Reshaping a minibinder against a TIGR02646 family protein

The target, a TIGR02646 family protein from Bacteroidota: MKYIKKKEAPEFFITDVMGLSKWSEYDSKKKKRLKKYILENEQSHLCCYCEKLITEDKTMSHVEHVKPKSIDLHALTFDYSNLLVSCEGNHFNEIGDNSRYTCGQIKGQDFDEKKFLNPTLIHDISSYFKFDIETGLISSSGKNNVNAEFTYKILNLNGYNNRLAEARKIAKDSLIRNFSQIPLDNRKVMLKNYLSNDSNEFITFLRYVFRDYI

The starting binder, 69 residues long: MDKLEKKEKNIKNIMEIMMILFQLDQNLRAYLAARRASGGKGTESEDEIRKIIKYQIEKIFKLIEKLKQ

This is the structural model for those sequences.
Amino acid sequence: MKYIKKKEAPEFFITDVMGLSKWSEYDSKKKKRLKKYILENEQSHLCCYCEKLITEDKTMSHVEHVKPKSIDLHALTFDYSNLLVSCEGNHFNEIGDNSRYTCGQIKGQDFDEKKFLNPTLIHDISSYFKFDIETGLISSSGKNNVNAEFTYKILNLNGYNNRLAEARKIAKDSLIRNFSQIPLDNRKVMLKNYLSNDSNEFITFLRYVFRDYI
Amino acid sequence: MDKLEKKEKNIKNIMEIMMILFQLDQNLRAYLAARRASGGKGTESEDEIRKIIKYQIEKIFKLIEKLKQ
């Protein structure tokens, strides 16, 4: 999970939500435009929580209210600074059990503002977590165990049967395999270039695995 | 743009295409591993990987168009 610097609300968003009183009134095509803008300009096409590669397609992502809409009498419903884009959290799980989802879908109404690490407010949010490089499992780094454990557990960031952790492990294994095919003289430079790209899936985990090369 | 700058930009775009291919390889391997683990359940998994492939290929096509310029 990495820091997401929110920009000022784009003019088209201000225009699109003018006069709306509830989220259900927001046109689906206009929401798709909003998601595309956020992904391109603020999130590098990664889920705001798990960093899975996503698009603005309605089956791949939704607009995520970091603080749920029901908090503060819906005052944050159209607050651009509270809007991110999350994956649907399925991660190849069987359909029909919402307890198996991750990210925005599982977080839902189970929110504690005092414990939740908000990726829009914490510049060094990645430092609160560590990974088991062999399994891809996320855990608390020890910096703040209460907040880190609450956050990765409420988001289910290892996934049902550790399937999200395994996706991270596969990303590492695939990167090692692909880079083993690069001539030795070029490997270190190309790895640094890959790790500098915020759009690479599970980039926080990969930066952790290869932290001695950064 | 002089010929050296254009050649350097083209090499950079080709390297970016290769990195997209690495990402696509990762996505396909994750899909196959998960499908094996789930016994082929979860039809959304197939739709998701199809959309990811399409997205990655479209990025490659955009980079190819830059090679013509």
């Amino acid at each position: 999970m990495k820091y997401i610097k929110k920009k000022e609300a784009p003019e088209f968003f201000i225009t699109d939500v003018m006069g709306l009183s509830k989220w259900s009134e927001y046109d689906s095509k206009k929401k798709k435009r909003l998601k595309k803008y956020i992904l391109e300009n603020e999130q590098s096409h990664l889920c705001c929580y798990c960093e899975k590669l996503i698009t603005e397609d309605k089956t791949m992502s939704h607009v995520e209210h970091v603080k749920p809409k029901s908090i503060d009498l819906h005052a944050l419903t159209f607050d651009y600074s509270n809007l991110l884009v999350s994956c649907e959290g399925n991660h190849f799980n069987e359909i029909g059990d919402n307890s198996r989802y991750t990210c925005g879908q599982i977080k839902g109404q189970d929110f504690d503002e005092k414990k939740f690490l908000n990726p829009t407010l914490i510049h060094d949010i990645s430092s609160y977590f560590k990974f088991d490089i062999e399994t891809g499992l996320i855990s608390s780094s020890g910096k703040n165990n209460v907040n880190a454990e609450f956050t990765y557990k409420i988001l289910n960031l290892n996934g049902y049967n550790n399937r999200l952790a395994e996706a991270r492990k596969i990303a590492k294994d695939s990167l090692i395999r692909n880079f083993s095919q690069i001539p030795l003289d070029n490997r270190k430079v190309m790895l640094k270039n890959y790790l500098s790209n915020d759009s690479n899936e599970f980039i926080t985990f990969l930066r952790y695995v290869f932290r001695d090369y950064i | 743009m002089d010929k050296l700058e254009k050649k350097e930009k083209n090499i950079k775009n080709i390297m970016e295409i290769m990195m997209i291919l690495f990402q696509l390889d990762q996505n396909l391997r994750a899909y196959l591993a998960a499908r094996r683990a789930s016994g082929g359940k979860g039809t959304e998994s197939e739709d998701e990987i199809r959309k990811i492939i399409k997205y990655q290929i479209e990025k490659i096509f955009k980079l190819i168009e830059k090679l013509k310029q």

The binder uses two helices and the loop between them. Its first helix lies along a largely helical target surface that includes Arg177, Asn178, Phe179, Met190 and Tyr194. The end of that helix and the connecting loop meet the target loop around Phe92, and the second helix faces the target's His45 and Lys52 to Met60. Nothing here is measured: all structures and effects are computed.

1. Against the target, D25Q makes for a far worse predicted binder. The binder's Asp25, on the first helix, forms a salt bridge with target Arg177 and a hydrogen bond with Asn178. The longer, neutral glutamine finds no stable partner, and the binder shifts, giving up contacts with target Phe179, Ala171 and Glu201 while picking up others. The starting design remains the running best.

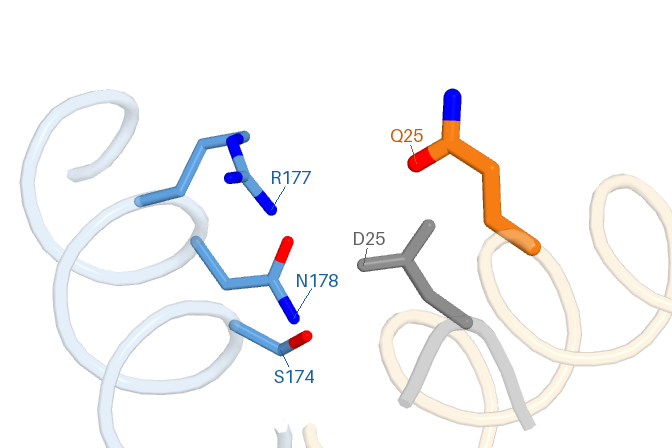
D25Q near target Arg177 and Asn178, with the old side chain gray, the new one orange and target residues blue. These views use one predicted model apiece and draw its polar contacts as dashes; the text counts only contacts that most of the models share.

2. After D25N, the binder is predicted to bind much more loosely, and no reliable docked structure emerges. Asparagine is nearly the shape of aspartate, which suggests that the negative charge facing target Arg177 is what matters.

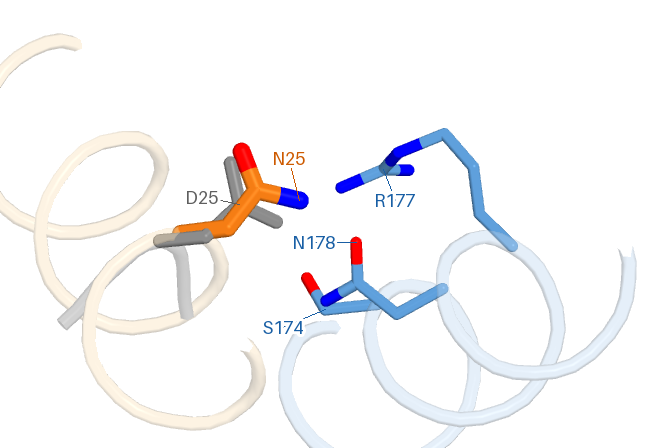
D25N, overlaid on the earlier pose, near target Arg177 and Asn178.

3. This round models F22Y, R29K and Y55T together, and they appear to impair predicted binding severely. In the running best, Phe22 rests against target Asn178, Phe179 and Ile182, Arg29 against Arg177, and Tyr55 against His45, Leu53 and Thr55. Adding a hydroxyl at 22 or removing the ring at 55 could spoil that packing, but the variant's placement is too uncertain to tell, and the substitutions cannot be separated.

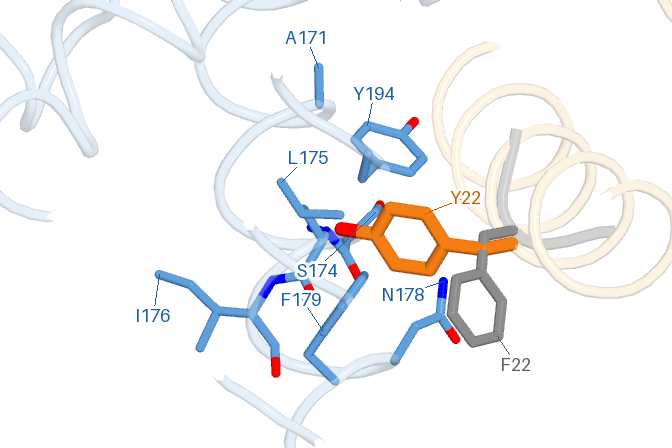
F22Y, overlaid on the earlier pose, near target Asn178 and Phe179.

4. Bearing Q23L, Y31E and E44V, the binder is predicted to bind far less strongly, again without a trustworthy pose. The substitutions remove the side chains that hydrogen-bond to target Tyr194 (Gln23) and Asn90 (Glu44), and put a charge where Tyr31 lies against target Phe92. Any of these might contribute.

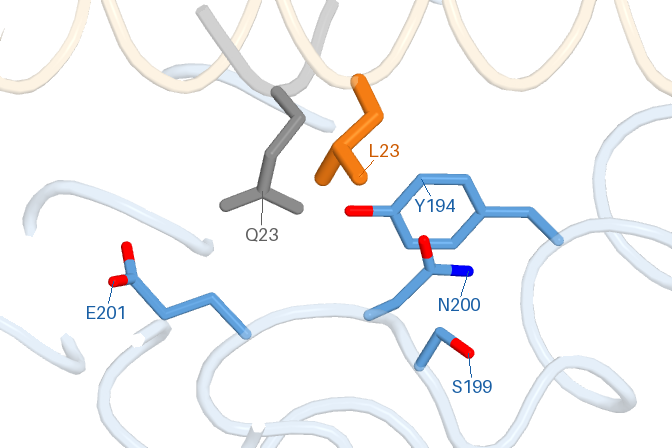
Q23L near target Tyr194, Asn200 and Glu201.

5. For D25M, the predicted change in binding is a large decrease, with no dependable placement. Methionine offers no charge to target Arg177 and is a poor partner for Asn178. Glutamine, asparagine and methionine all lack aspartate's carboxylate, the likeliest common cause.

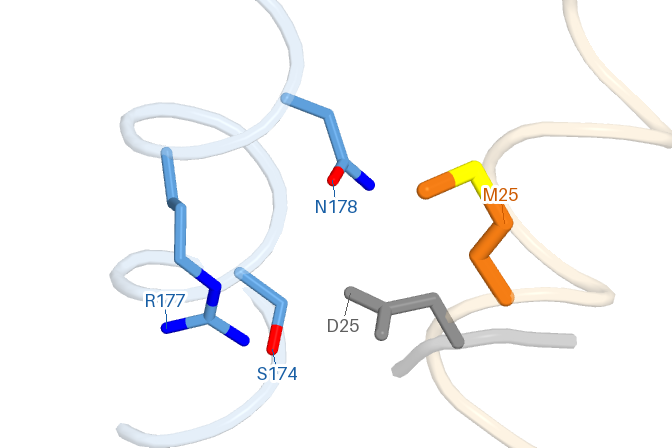
D25M near target Arg177 and Asn178.

6. Next is the binder carrying Q26H, which underperforms the running best in predicted binding. Like Gln26, the histidine touches target Ala171 and hydrogen-bonds to Glu201. Elsewhere, binder Tyr55 leaves target Leu53 while new contacts form with Phe92 and Tyr194. The contacts do not explain the drop.

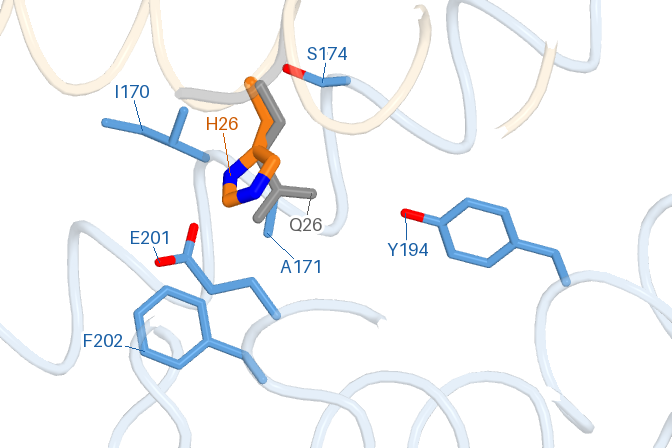
Q26H near target Ala171 and Glu201.

7. Against the target, S38N makes for a better binder in the prediction. Ser38, at the end of the first helix, only grazes target Glu94 and Arg163. Asparagine hydrogen-bonds to the backbone of Phe92 and settles against Glu94, so its extra reach probably helps secure this end of the helix. S38N joins the running best.

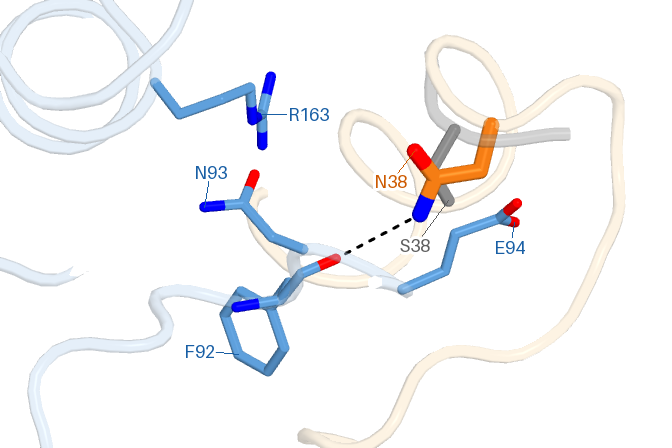
S38N near target Phe92, Glu94 and Arg163.

8. After M19F, the binder is predicted to bind tighter. Met19, on the first helix, already sits against target Phe179, Met190 and Tyr194. Phenylalanine keeps these neighbors and reaches Asn193 too, and a broad, rigid ring plausibly fills this mostly hydrophobic patch better. M19F is carried forward.

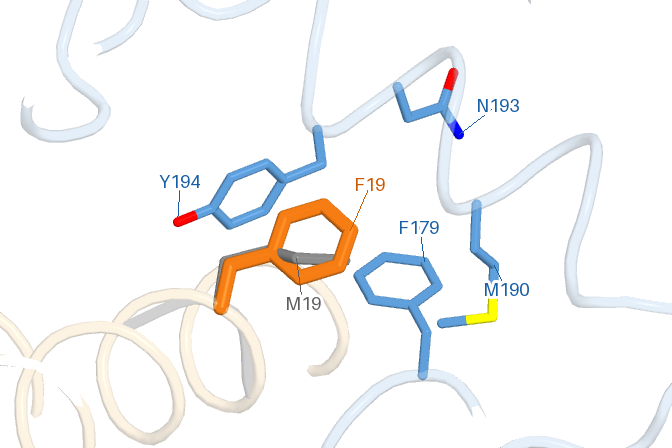
M19F among target Phe179, Met190, Asn193 and Tyr194.

9. Modeled here is E48M, which appears to leave binding about the same. Glu48, on the second helix, forms a salt bridge with target Lys52, whereas methionine leans on His91. Either the new packing compensates or the salt bridge contributes little. Glu48 stays.

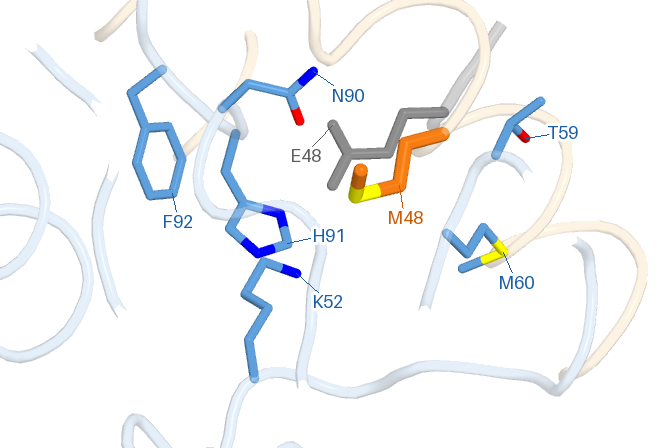
E48M near target Lys52 and His91.

10. Bearing E44V, the binder is expected to bind with roughly unchanged strength. In the running best, the loop residue Glu44 merely brushes target Ile95, and valine lies against Phe92 instead. The substitution is not kept, but its neutrality here suggests that Q23L, Y31E or the combination caused the loss in round 4.

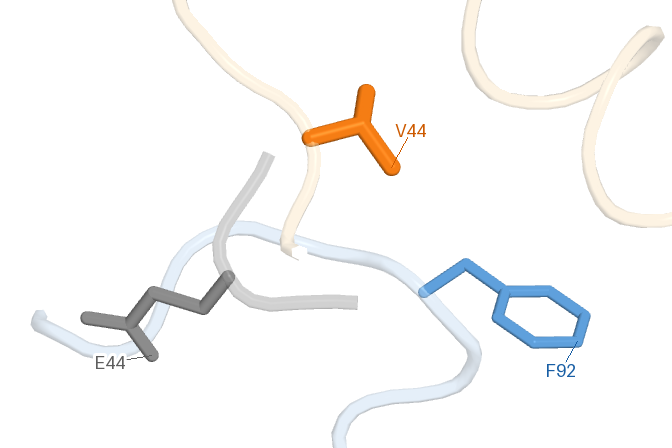
E44V near target Phe92, with the old binder overlaid on the new pose.

11. For N38Y, essentially no change in binding is predicted. Asn38 now touches target Glu94 and hydrogen-bonds to Arg163, while tyrosine lies against Asn93 and Arg163. Both reach farther than the original serine, so reach may count for more than any particular hydrogen bond. Asn38 is retained.

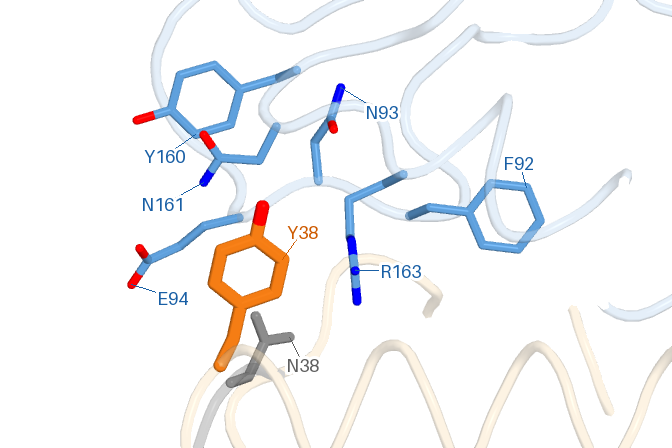
N38Y near target Asn93, Glu94 and Arg163.

12. The binder carrying S45Q falls far short of the running best in predicted binding. Ser45, in the connecting loop, sits against target Phe92. Glutamine instead touches His91 and hydrogen-bonds to its backbone, while binder Ala30 loses Phe92 and Tyr55 loses Leu53. The longer side chain may disturb the close fit between the two loops, despite its new bond.

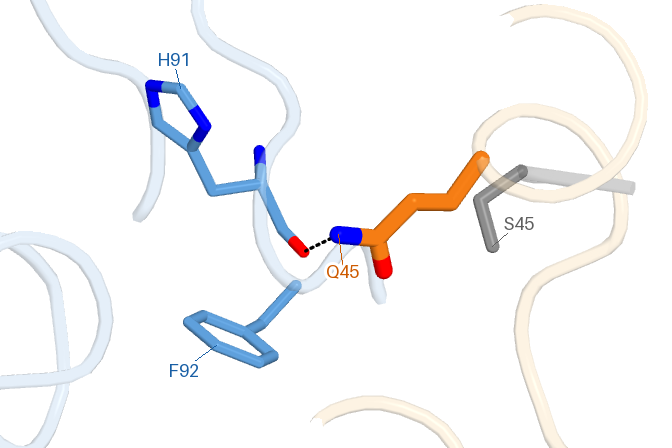
S45Q near target His91 and Phe92.

13. I49V makes for a binder predicted to be about as good against the target. Ile49, on the second helix, has no lasting target contact, and valine only skims Phe92. Binder Tyr55 loses target Leu53 here too, so that loss alone seems an unlikely explanation for rounds 6 and 12. Ile49 stays.

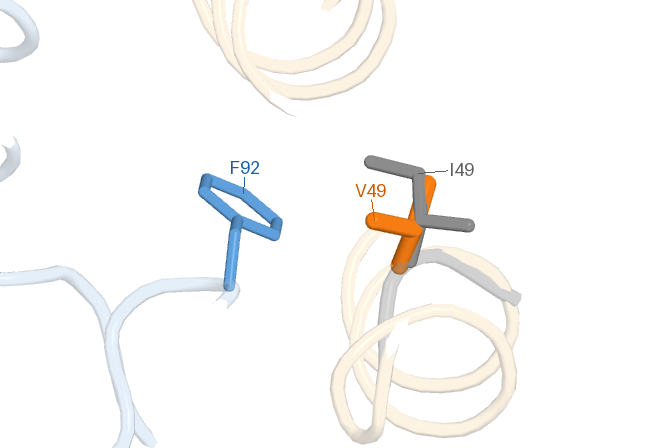
I49V near target Phe92.

14. After K41R, the binder is expected to bind about as before. Neither lysine nor arginine holds on to the target from this loop position, and the charge is the same. Binder Gln23 switches from target Asn200 to Tyr194 with no evident effect. The running best stands.

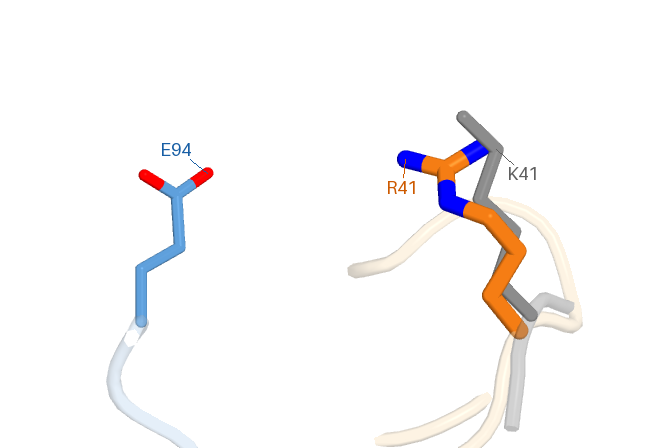
K41R near target Glu94.

15. M15E, Q26H and T43G are modeled together and appear to leave binding largely unaffected. On the first helix, Glu15 keeps methionine's packing against target Met190 and Asn193 and adds a hydrogen bond to Asn193. His26 preserves the bond to Glu201, and loop position 43 only grazes the target either way. Since Q26H alone lowers predicted binding in round 6, its companions or the updated background may offset it. None is adopted in this round.

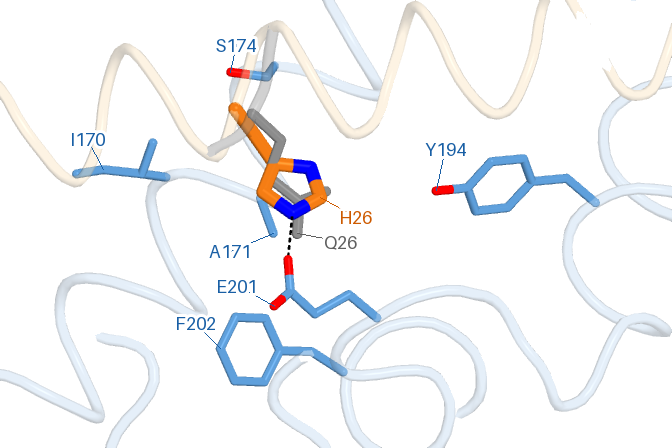
Q26H near target Ile170, Ala171 and Glu201.

16. Bearing M15E, Q26H and R29N, the binder is predicted to bind more strongly. Glu15 and His26 again hydrogen-bond to target Asn193 and Glu201. Arg29, on the first helix, presses its positive charge against target Arg177, whereas Asn29 removes that pairing and hydrogen-bonds to Ser174. Relief of repulsion is a plausible reason, but round 15 also differs at position 43, so R29N is not isolated. All three enter the running best.

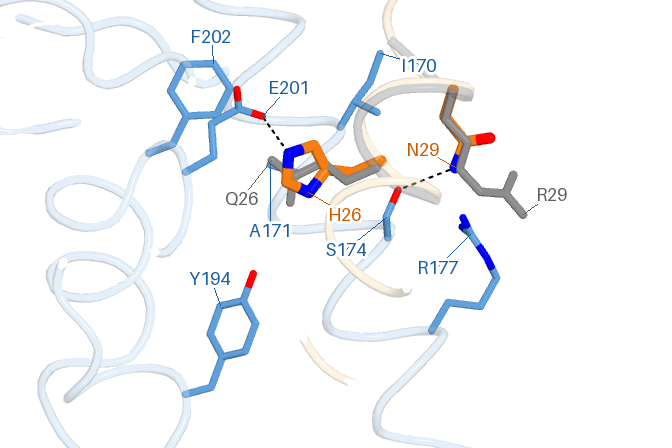
Q26H and R29N near target Ala171, Ser174, Arg177 and Glu201.

17. For A34Q, S45G and I49E together, predicted binding decreases. Gln34 keeps alanine's contact with target Phe92 and reaches Arg163, and Glu49 gains a salt bridge with Lys52. However, Gly45 loses serine's hydrogen bond to the Phe92 backbone, binder Tyr31 leaves Phe92, and Glu48 loses a hydrogen bond to target His91. A looser hold on this loop may outweigh the gains, though no single substitution can be blamed.

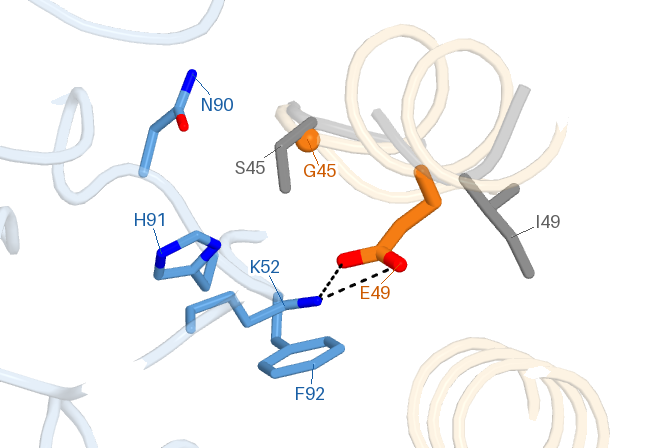
S45G and I49E near target Lys52, Asn90 and Phe92.

18. The binder carrying E48Q roughly matches the running best in predicted binding. Glu48 at this stage hydrogen-bonds to target His91. Glutamine bonds instead to Asn90 and the Thr59 backbone and touches Met60. As with methionine, the charge seems dispensable, and the substitution is not kept.

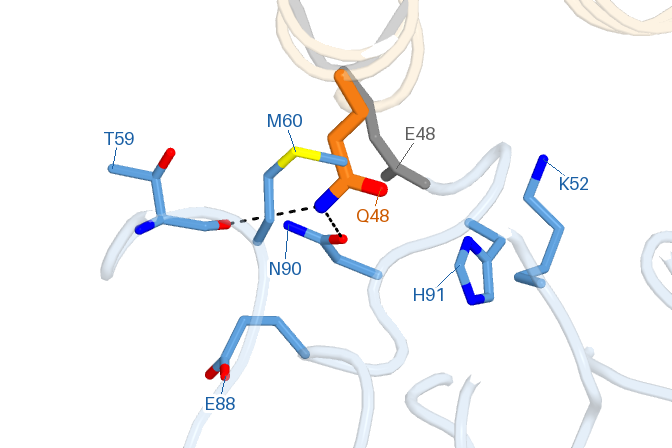
E48Q near target Thr59, Met60, Asn90 and His91.

The best design overall comes from round 16 and carries M15E, M19F, Q26H, R29N and S38N. It has a confidently modeled interface and is predicted to bind far better than the start. Its sequence: MDKLEKKEKNIKNIEEIMFILFQLDHNLNAYLAARRANGGKGTESEDEIRKIIKYQIEKIFKLIEKLKQ

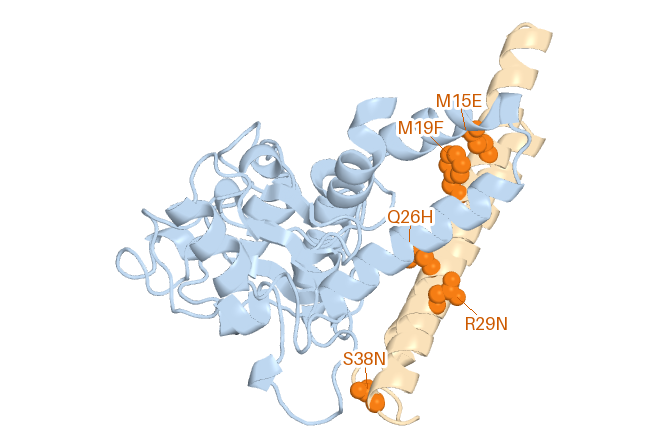
The final complex, with the target pale blue, the binder pale orange and side chains that differ from the start as orange spheres.

Along the first helix, the predictions favor hydrophobic packing around target Phe179, Met190 and Tyr194, with phenylalanine preferred to methionine at binder position 19 and Met18 and Phe22 alongside. They strongly favor Asp25 over every neutral replacement tried, although the final model shows its hydrogen bond to Asn178 without the salt bridge to Arg177. Asn29, which avoids placing a positive charge beside Arg177, is favored as part of a set with Glu15 and His26.

Around target Phe92, the favored binder packs Ala30, Tyr31 and Ala34 against that residue, has a side chain with more reach than serine at 38, and keeps the small, hydrogen-bonding Ser45. On the second helix it retains Lys51 paired with target Asp57, and Ile52 and Tyr55 against Leu53, though none is tested alone. Binder positions 41, 44, 48 and 49 tolerate the single substitutions tried. The clearest things to avoid, by these predictions, are removing the charge at 25 and putting a longer side chain such as glutamine at 45.